# Side-chain changes at a nanobody interface with NrdR

The surface covered by this nanobody is a mostly helical face of the bacterial transcriptional repressor NrdR, where a run of lysines lies beside a patch of nonpolar and aromatic side chains. The effects on binding described here came from structure prediction, as did the complexes themselves, and nothing was measured.

Target sequence: MNCPVVKKDGRREPFDRGKILAGLKKACEKRPVSMERLEEVVGEIEASLQDRTEKEIPSSEVGEAIMRKLHDLDPVAYVRFASVYREFKDVNQFMDELKGFLTEKKKE

Starting nanobody sequence: EVQLVESGGGLVQPGGSLRLSCAASGFPFSDYDMAWFRQAPGKEREFVAESLYDGSTKYGASVVGRFTMSRDDSKNTVYLQMNSLRAEDTAVYYCAATFALGILSPYSYWGQGTLVTVSS

Residues are numbered sequentially along each chain, without an antibody numbering scheme. In the starting model, the binder's CDR1 and CDR2 faced target K19, K25 and K26, while CDR3 reached toward target V62, F81, V84 and Y85. Each step was made on the working design, the best found up to that point, and its changes were dropped unless described as carried forward.

## Binder positions 53 and 104

Step 1 made Y53F/L104F. Binder Y53, in CDR2, lay against target A22 and K26 and hydrogen-bonded to their backbones, while L104, in CDR3, touched target V62 and Y85. The pair sharply decreased the predicted affinity. No reliable bound arrangement emerged, so the lost hydroxyl at 53 and the added bulk at 104 both remained possible causes.

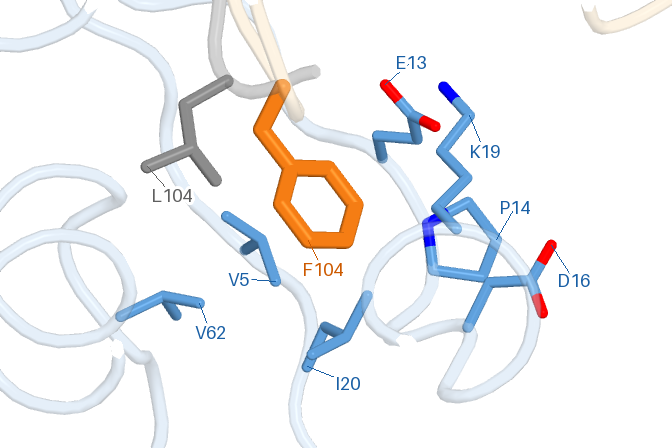
L104F is shown with target K19, I20 and V62, with the old side chain gray, the new one orange and target residues blue, as in all close-ups. The close-ups each come from a single predicted structure, whose polar contacts are dashed; the text counts only contacts that most of the models share.

Step 2 made Y53W alone, replacing the tyrosine that bonded to the backbone of target A22 and K26. With this change, the modelled affinity climbed. The tryptophan kept the hydrogen bond to A22, gave up the one to K26, and lay against target A22, K25, K26 and E29; binder L52 also reached A22. The broader ring probably covered more of the helix while still offering a hydrogen-bond donor. Y53W was carried forward.

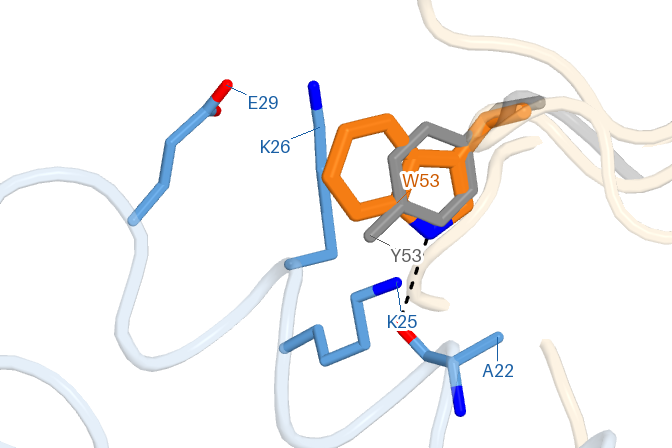
Y53W is shown with target A22, K25, K26 and E29.

Step 3 made L104G, removing the side chain that rested on target V62 and Y85. The expectation from the model was much weaker binding. Glycine only grazed target K7 and S59, and binder I103 gained target I66 but lost K19. The change probably left a nonpolar patch uncovered, and may also have loosened the loop.

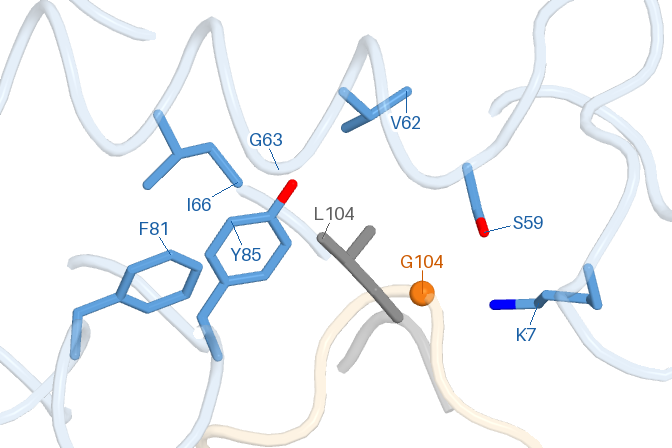
L104G is shown with target K7, S59, V62 and Y85.

## CDR1 beside target K26

Step 4 made D31K. Binder D31 lay against target K26 and formed a salt bridge with it. The prediction placed the variant far below the working design. The complex could not be modelled with confidence, plausibly because an attraction to K26 had become a repulsion.

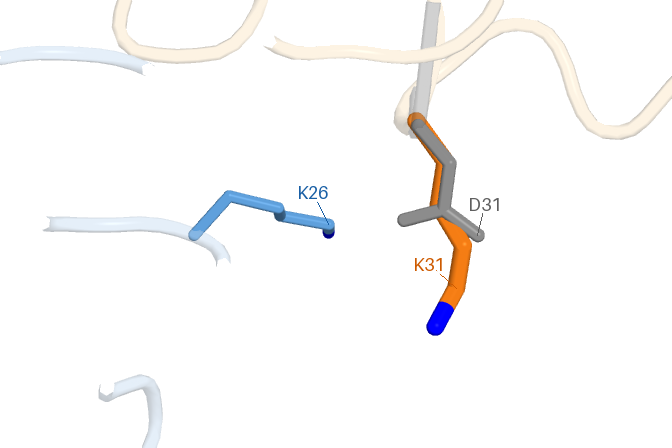
D31K is shown near target K26, with the variant overlaid on the earlier design's pose.

Step 5 made D31Y, putting a neutral aromatic residue in place of the same salt-bridging aspartate. This change greatly decreased the computed affinity. Again no dependable pose was found. Since tyrosine brought no positive charge, repulsion could not account for both results, and loss of the carboxylate was the simpler explanation.

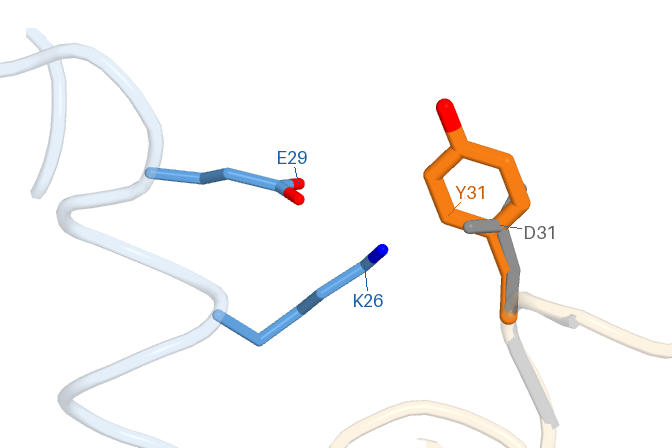
D31Y is shown near target K26 and E29, with the variant overlaid on the earlier design's pose.

## CDR3 on the helical face

Step 6 made G102N/I103F. Binder G102 only brushed target V84, whereas I103 sat among target K19, I20, G23 and F81. Where both changes were made, the predicted affinity rose. N102 settled against V84, and F103 kept the isoleucine's partners, added target I66 and formed a backbone hydrogen bond to target K7. Fuller occupation of this largely nonpolar hollow was a plausible reason, although neither change was tested alone. Both were carried forward.

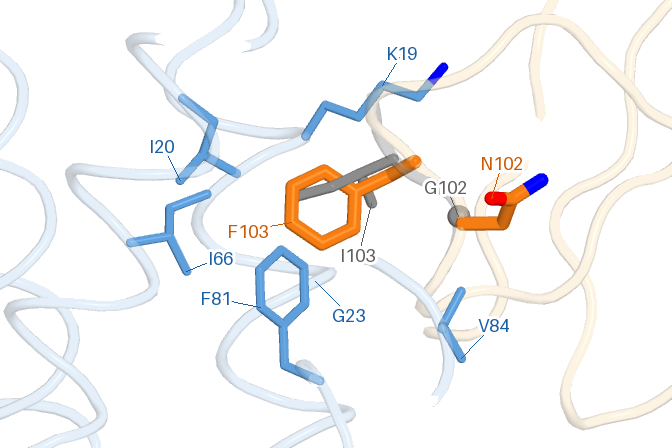
G102N/I103F is shown with target K19, I20, G23, I66, F81 and V84.

Step 7 made F99H, at a binder phenylalanine that touched target V84. Binding was expected to stay about the same. The histidine made no lasting contact with the target, which suggested that the original contact had contributed little.

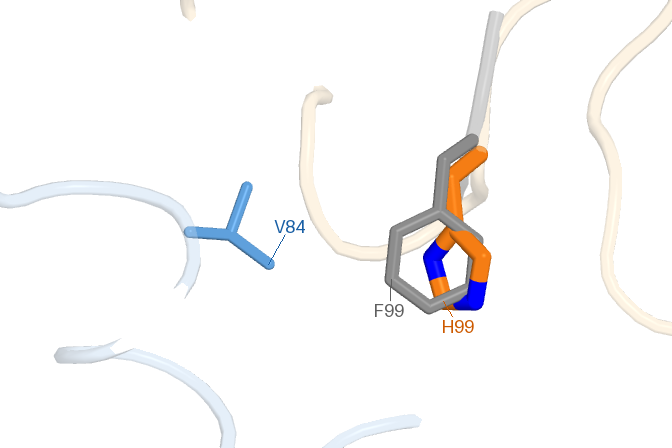
F99H is shown with target V84.

Step 8 made N102W/F103N. Binder N102 touched target V84, and F103 filled the hollow lined by target I20, G23, I66 and F81. In predicted binding, the pair fell far below the working design. W102 reached V84 and Y85, but N103 retained only target K19 and the backbone bond to K7. A small polar residue probably suited the hollow poorly, though the tryptophan may have shared responsibility.

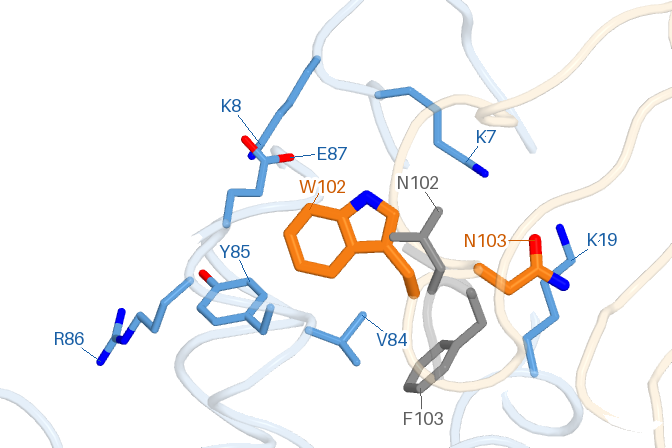
N102W/F103N is shown with target K7, K19, V84 and Y85.

Step 9 made F103V/S105G, changing the binder's hollow-filling phenylalanine and a serine that skimmed target K7 and K8. The pair did not appreciably alter the modelled affinity. V103 touched only target K19 and F81 and lost the bond to K7, G105 had no persistent partner, and binder N102 left V84. The contacts did not explain why these losses cost so little, although valine did keep the position nonpolar.

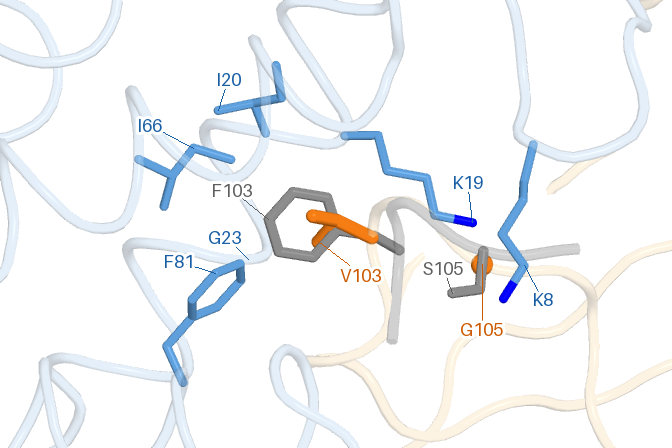
F103V/S105G is shown with target K8, K19, I20, I66 and F81.

## CDR2 and the nonpolar patch

Step 10 made L52S/W53K. Binder L52 rested on target K19 and A22, and W53 spread over K25, K26 and E29 while bonding to the A22 backbone. With these changes, the computed affinity dropped steeply. No trustworthy complex was obtained. The pair removed nonpolar surface and put a positive charge near target lysines, and either could have been responsible.

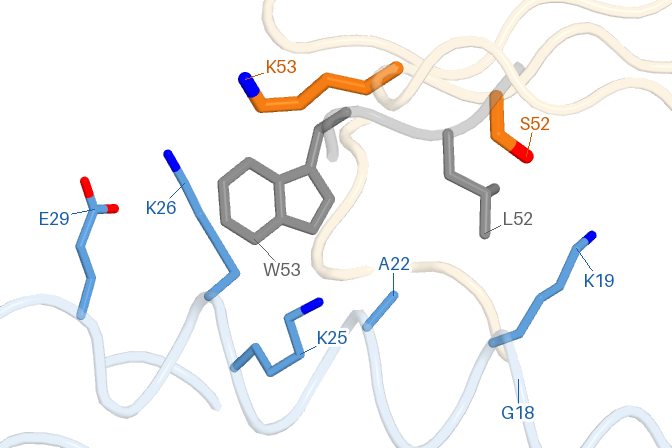
L52S/W53K is shown with target K19, A22, K25, K26 and E29.

Step 11 made A100L/L104F in CDR3. Binder A100 touched target K26, and L104 by then contacted target V62, I66 and Y85. The model indicated greatly weakened binding. It gave no credible placement of the binder, possibly because the larger side chains crowded the interface. L104F was shared with step 1, which cast suspicion on it without isolating it.

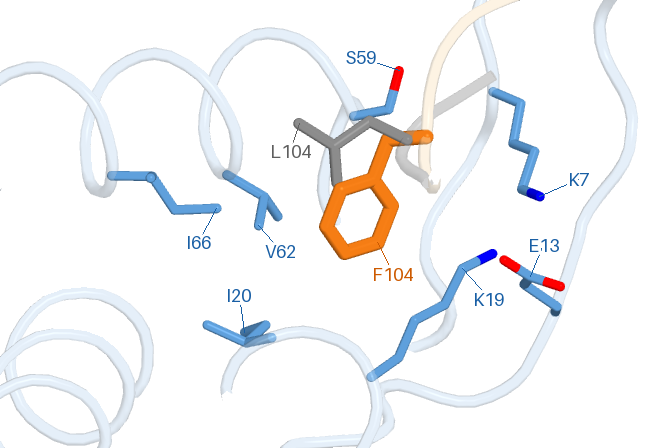
L104F is shown with target K7, I20, S59, V62 and I66.

Step 12 made F103Y, adding a hydroxyl to the binder ring that lay among target K19, I20, G23, I66 and F81. The calculation put this variant well below the working design, by a large margin. Tyrosine kept all those partners and the backbone bond to K7, and elsewhere only binder W53's contact with target E29 disappeared. The contacts therefore explained little; burial of a hydroxyl in nonpolar surroundings was one possible cost.

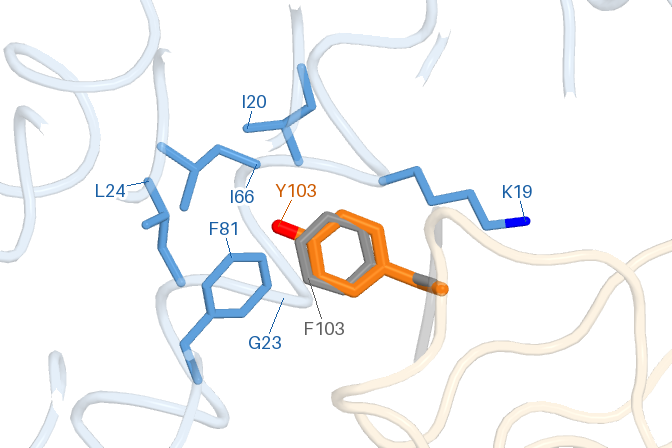
F103Y is shown with target K19, I20, G23, I66 and F81.

Step 13 made D33N/S105G. Binder D33, in CDR1, lay at the edge of contact with target K19, as S105 did with K7 and K8. The changes left the predicted affinity essentially unaltered. Neither new residue engaged the target consistently, and binder P106 lost its contact with target D9. Both positions appeared peripheral, in keeping with the tolerance of S105G in step 9.

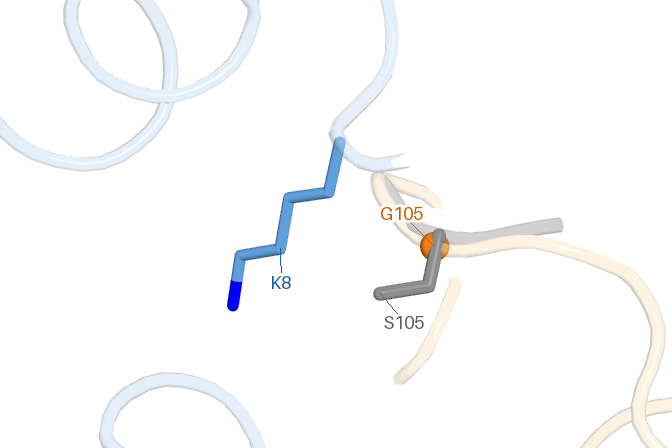
S105G is shown with target K8.

Step 14 made P28T/F103P. Binder P28, in CDR1, had no regular target partner, whereas F103 occupied the hollow and bonded to target K7. Where this pair was introduced, the modelled affinity fell heavily. T28 stayed clear of the target. P103 still touched K19, I20, G23 and F81 but lost I66 and the K7 bond, and binder L104 lost target Y85. Since valine had been tolerated with less contact, proline's constraint on the backbone was a likelier cause than its size, though P28T could not be excluded.

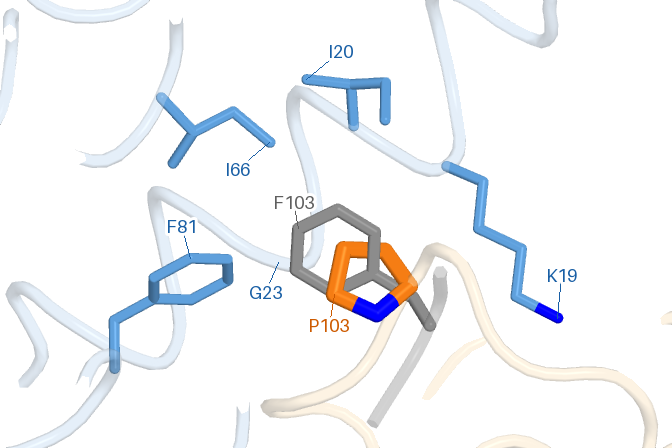
F103P is shown with target K19, I20, G23, I66 and F81.

Step 15 made K58G/L104R. Binder K58, in CDR2, formed a salt bridge with target D16, and L104 covered target V62, I66 and Y85. The expected result was a severe weakening of binding. The pose was too uncertain to interpret. Removing a salt bridge and bringing a charge onto the nonpolar patch could each have contributed.

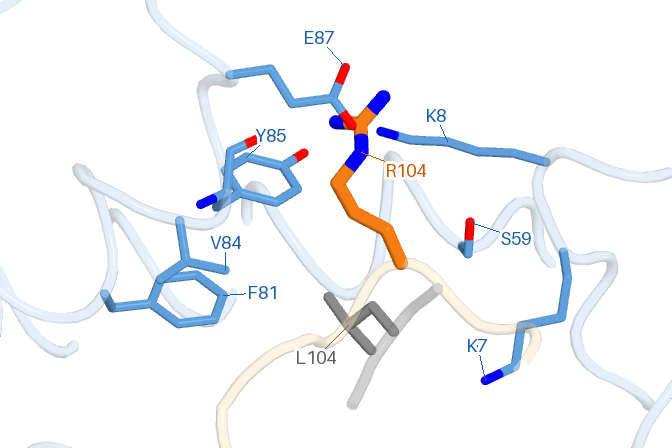
L104R is shown near target K7, K8, F81, V84 and Y85, with the variant overlaid on the earlier design's pose.

Step 16 made F103G/S105A, replacing the binder's ring in the hollow and the serine that lightly met target K7 and K8. Predicted binding lay far below that of the working design. G103 kept only the backbone bond to K7, A105 just brushed K7, and binder L104 lost target Y85. The emptied hollow was the probable cause, and, as in steps 8 and 12, the backbone bond was not enough to preserve the predicted affinity.

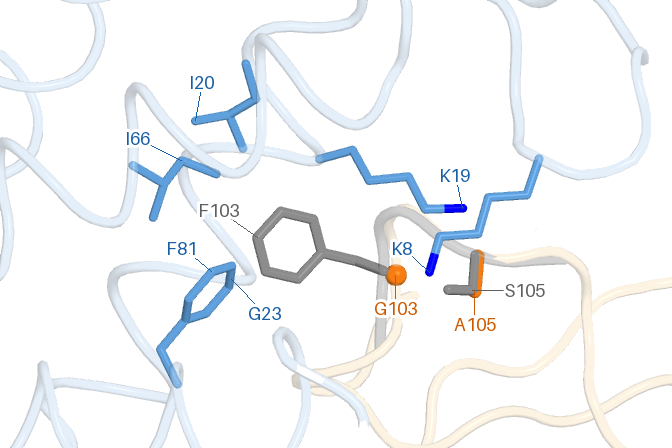
F103G/S105A is shown with target K8, I20, G23, I66 and F81.

## Charged contacts of CDR1 and CDR2

Step 17 made E50K/L104Y. Binder E50, in CDR2, formed a salt bridge with target K19 but lay near the like-charged D16; L104 touched target V62, I66 and Y85. Together the changes strongly decreased the computed affinity. K50 paired with D16 in place of K19. Y104 kept V62, left I66 and Y85 for target V5, I20 and S59, and hydrogen-bonded to the D16 backbone. The new contacts apparently did not repay those lost, although the two changes could not be separated.

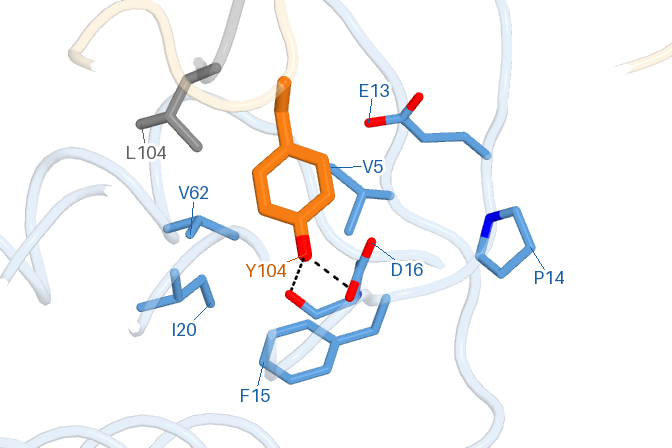
L104Y is shown with target V5, D16, I20 and V62.

Step 18 made D31V. The binder aspartate still bridged to target K26, and also lay near the like-charged target E29. With valine there, the predicted affinity fell sharply. No convincing complex was produced. Because valine is neither bulky nor charged, the result again pointed to the missing carboxylate, whose attraction to K26 seemed to outweigh any repulsion from E29.

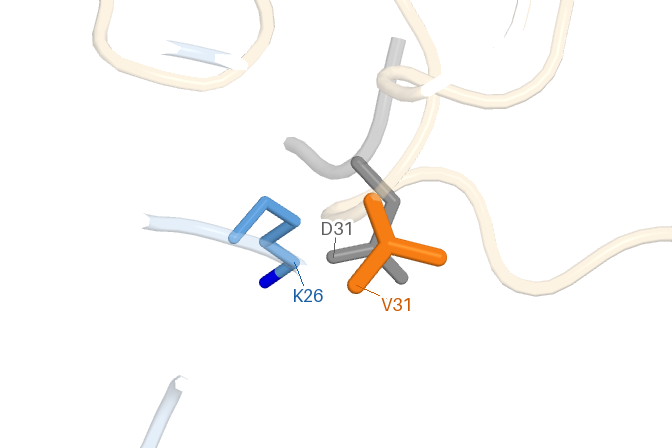
D31V is shown with target K26.

Step 19 made D31F/K58G, replacing the binder residues that formed salt bridges with target K26 and D16, respectively. The model suggested far weaker binding. The binder's position was again unresolved. The other substitutions of D31 implied that this change could have sufficed, so the separate contribution of K58 remained unknown.

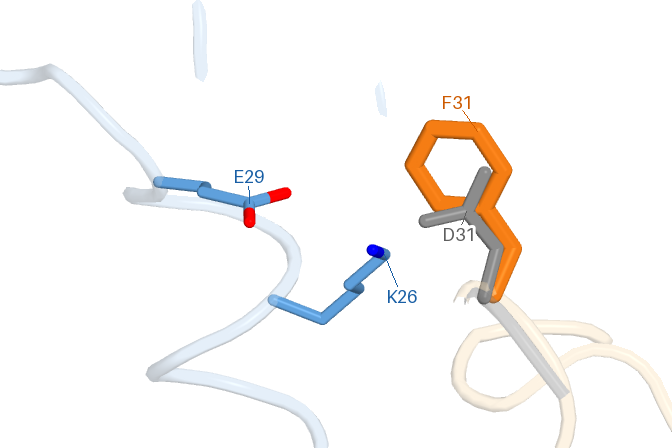
D31F is shown near target K26 and E29, with the variant overlaid on the earlier design's pose.

## The interface as a whole

The best design overall was the one reached in step 6, carrying Y53W/G102N/I103F. It was predicted to bind far better than the starting nanobody, and its interface was modelled with confidence.

Final nanobody sequence: EVQLVESGGGLVQPGGSLRLSCAASGFPFSDYDMAWFRQAPGKEREFVAESLWDGSTKYGASVVGRFTMSRDDSKNTVYLQMNSLRAEDTAVYYCAATFALNFLSPYSYWGQGTLVTVSS

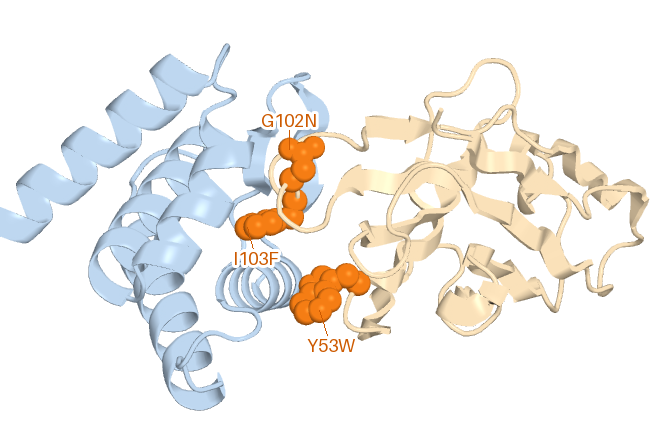
The whole final complex is shown with the target pale blue, the binder pale orange and the side chains that differ from the start as orange spheres.

The predictions favored a binder that set nonpolar CDR3 side chains against the target's helical patch and met the neighboring lysines with acidic residues. The clearest preferences were aspartate at binder position 31 opposite target K26, tryptophan at 53 along A22 to E29, and leucine at 104 over V62, I66 and Y85. Position 103 suited a nonpolar side chain facing target I20, G23 and F81: phenylalanine, alongside N102, gave the preferred design, and valine was tolerated alongside G105. Binder E50, D54 and K58 supplied salt bridges to target K19, K25 and D16, and L101 added nonpolar contact, but their individual worth was not established. Positions 33, 99 and 105 accepted the substitutions tried.

The predictions argued against removing the charge at 31, adding a hydroxyl to the ring at 103, or deleting the side chain at 104. With less certainty, because they appeared only in paired changes, they also disfavored lysine at 53, asparagine, proline or glycine at 103, and aromatic or positively charged residues at 104.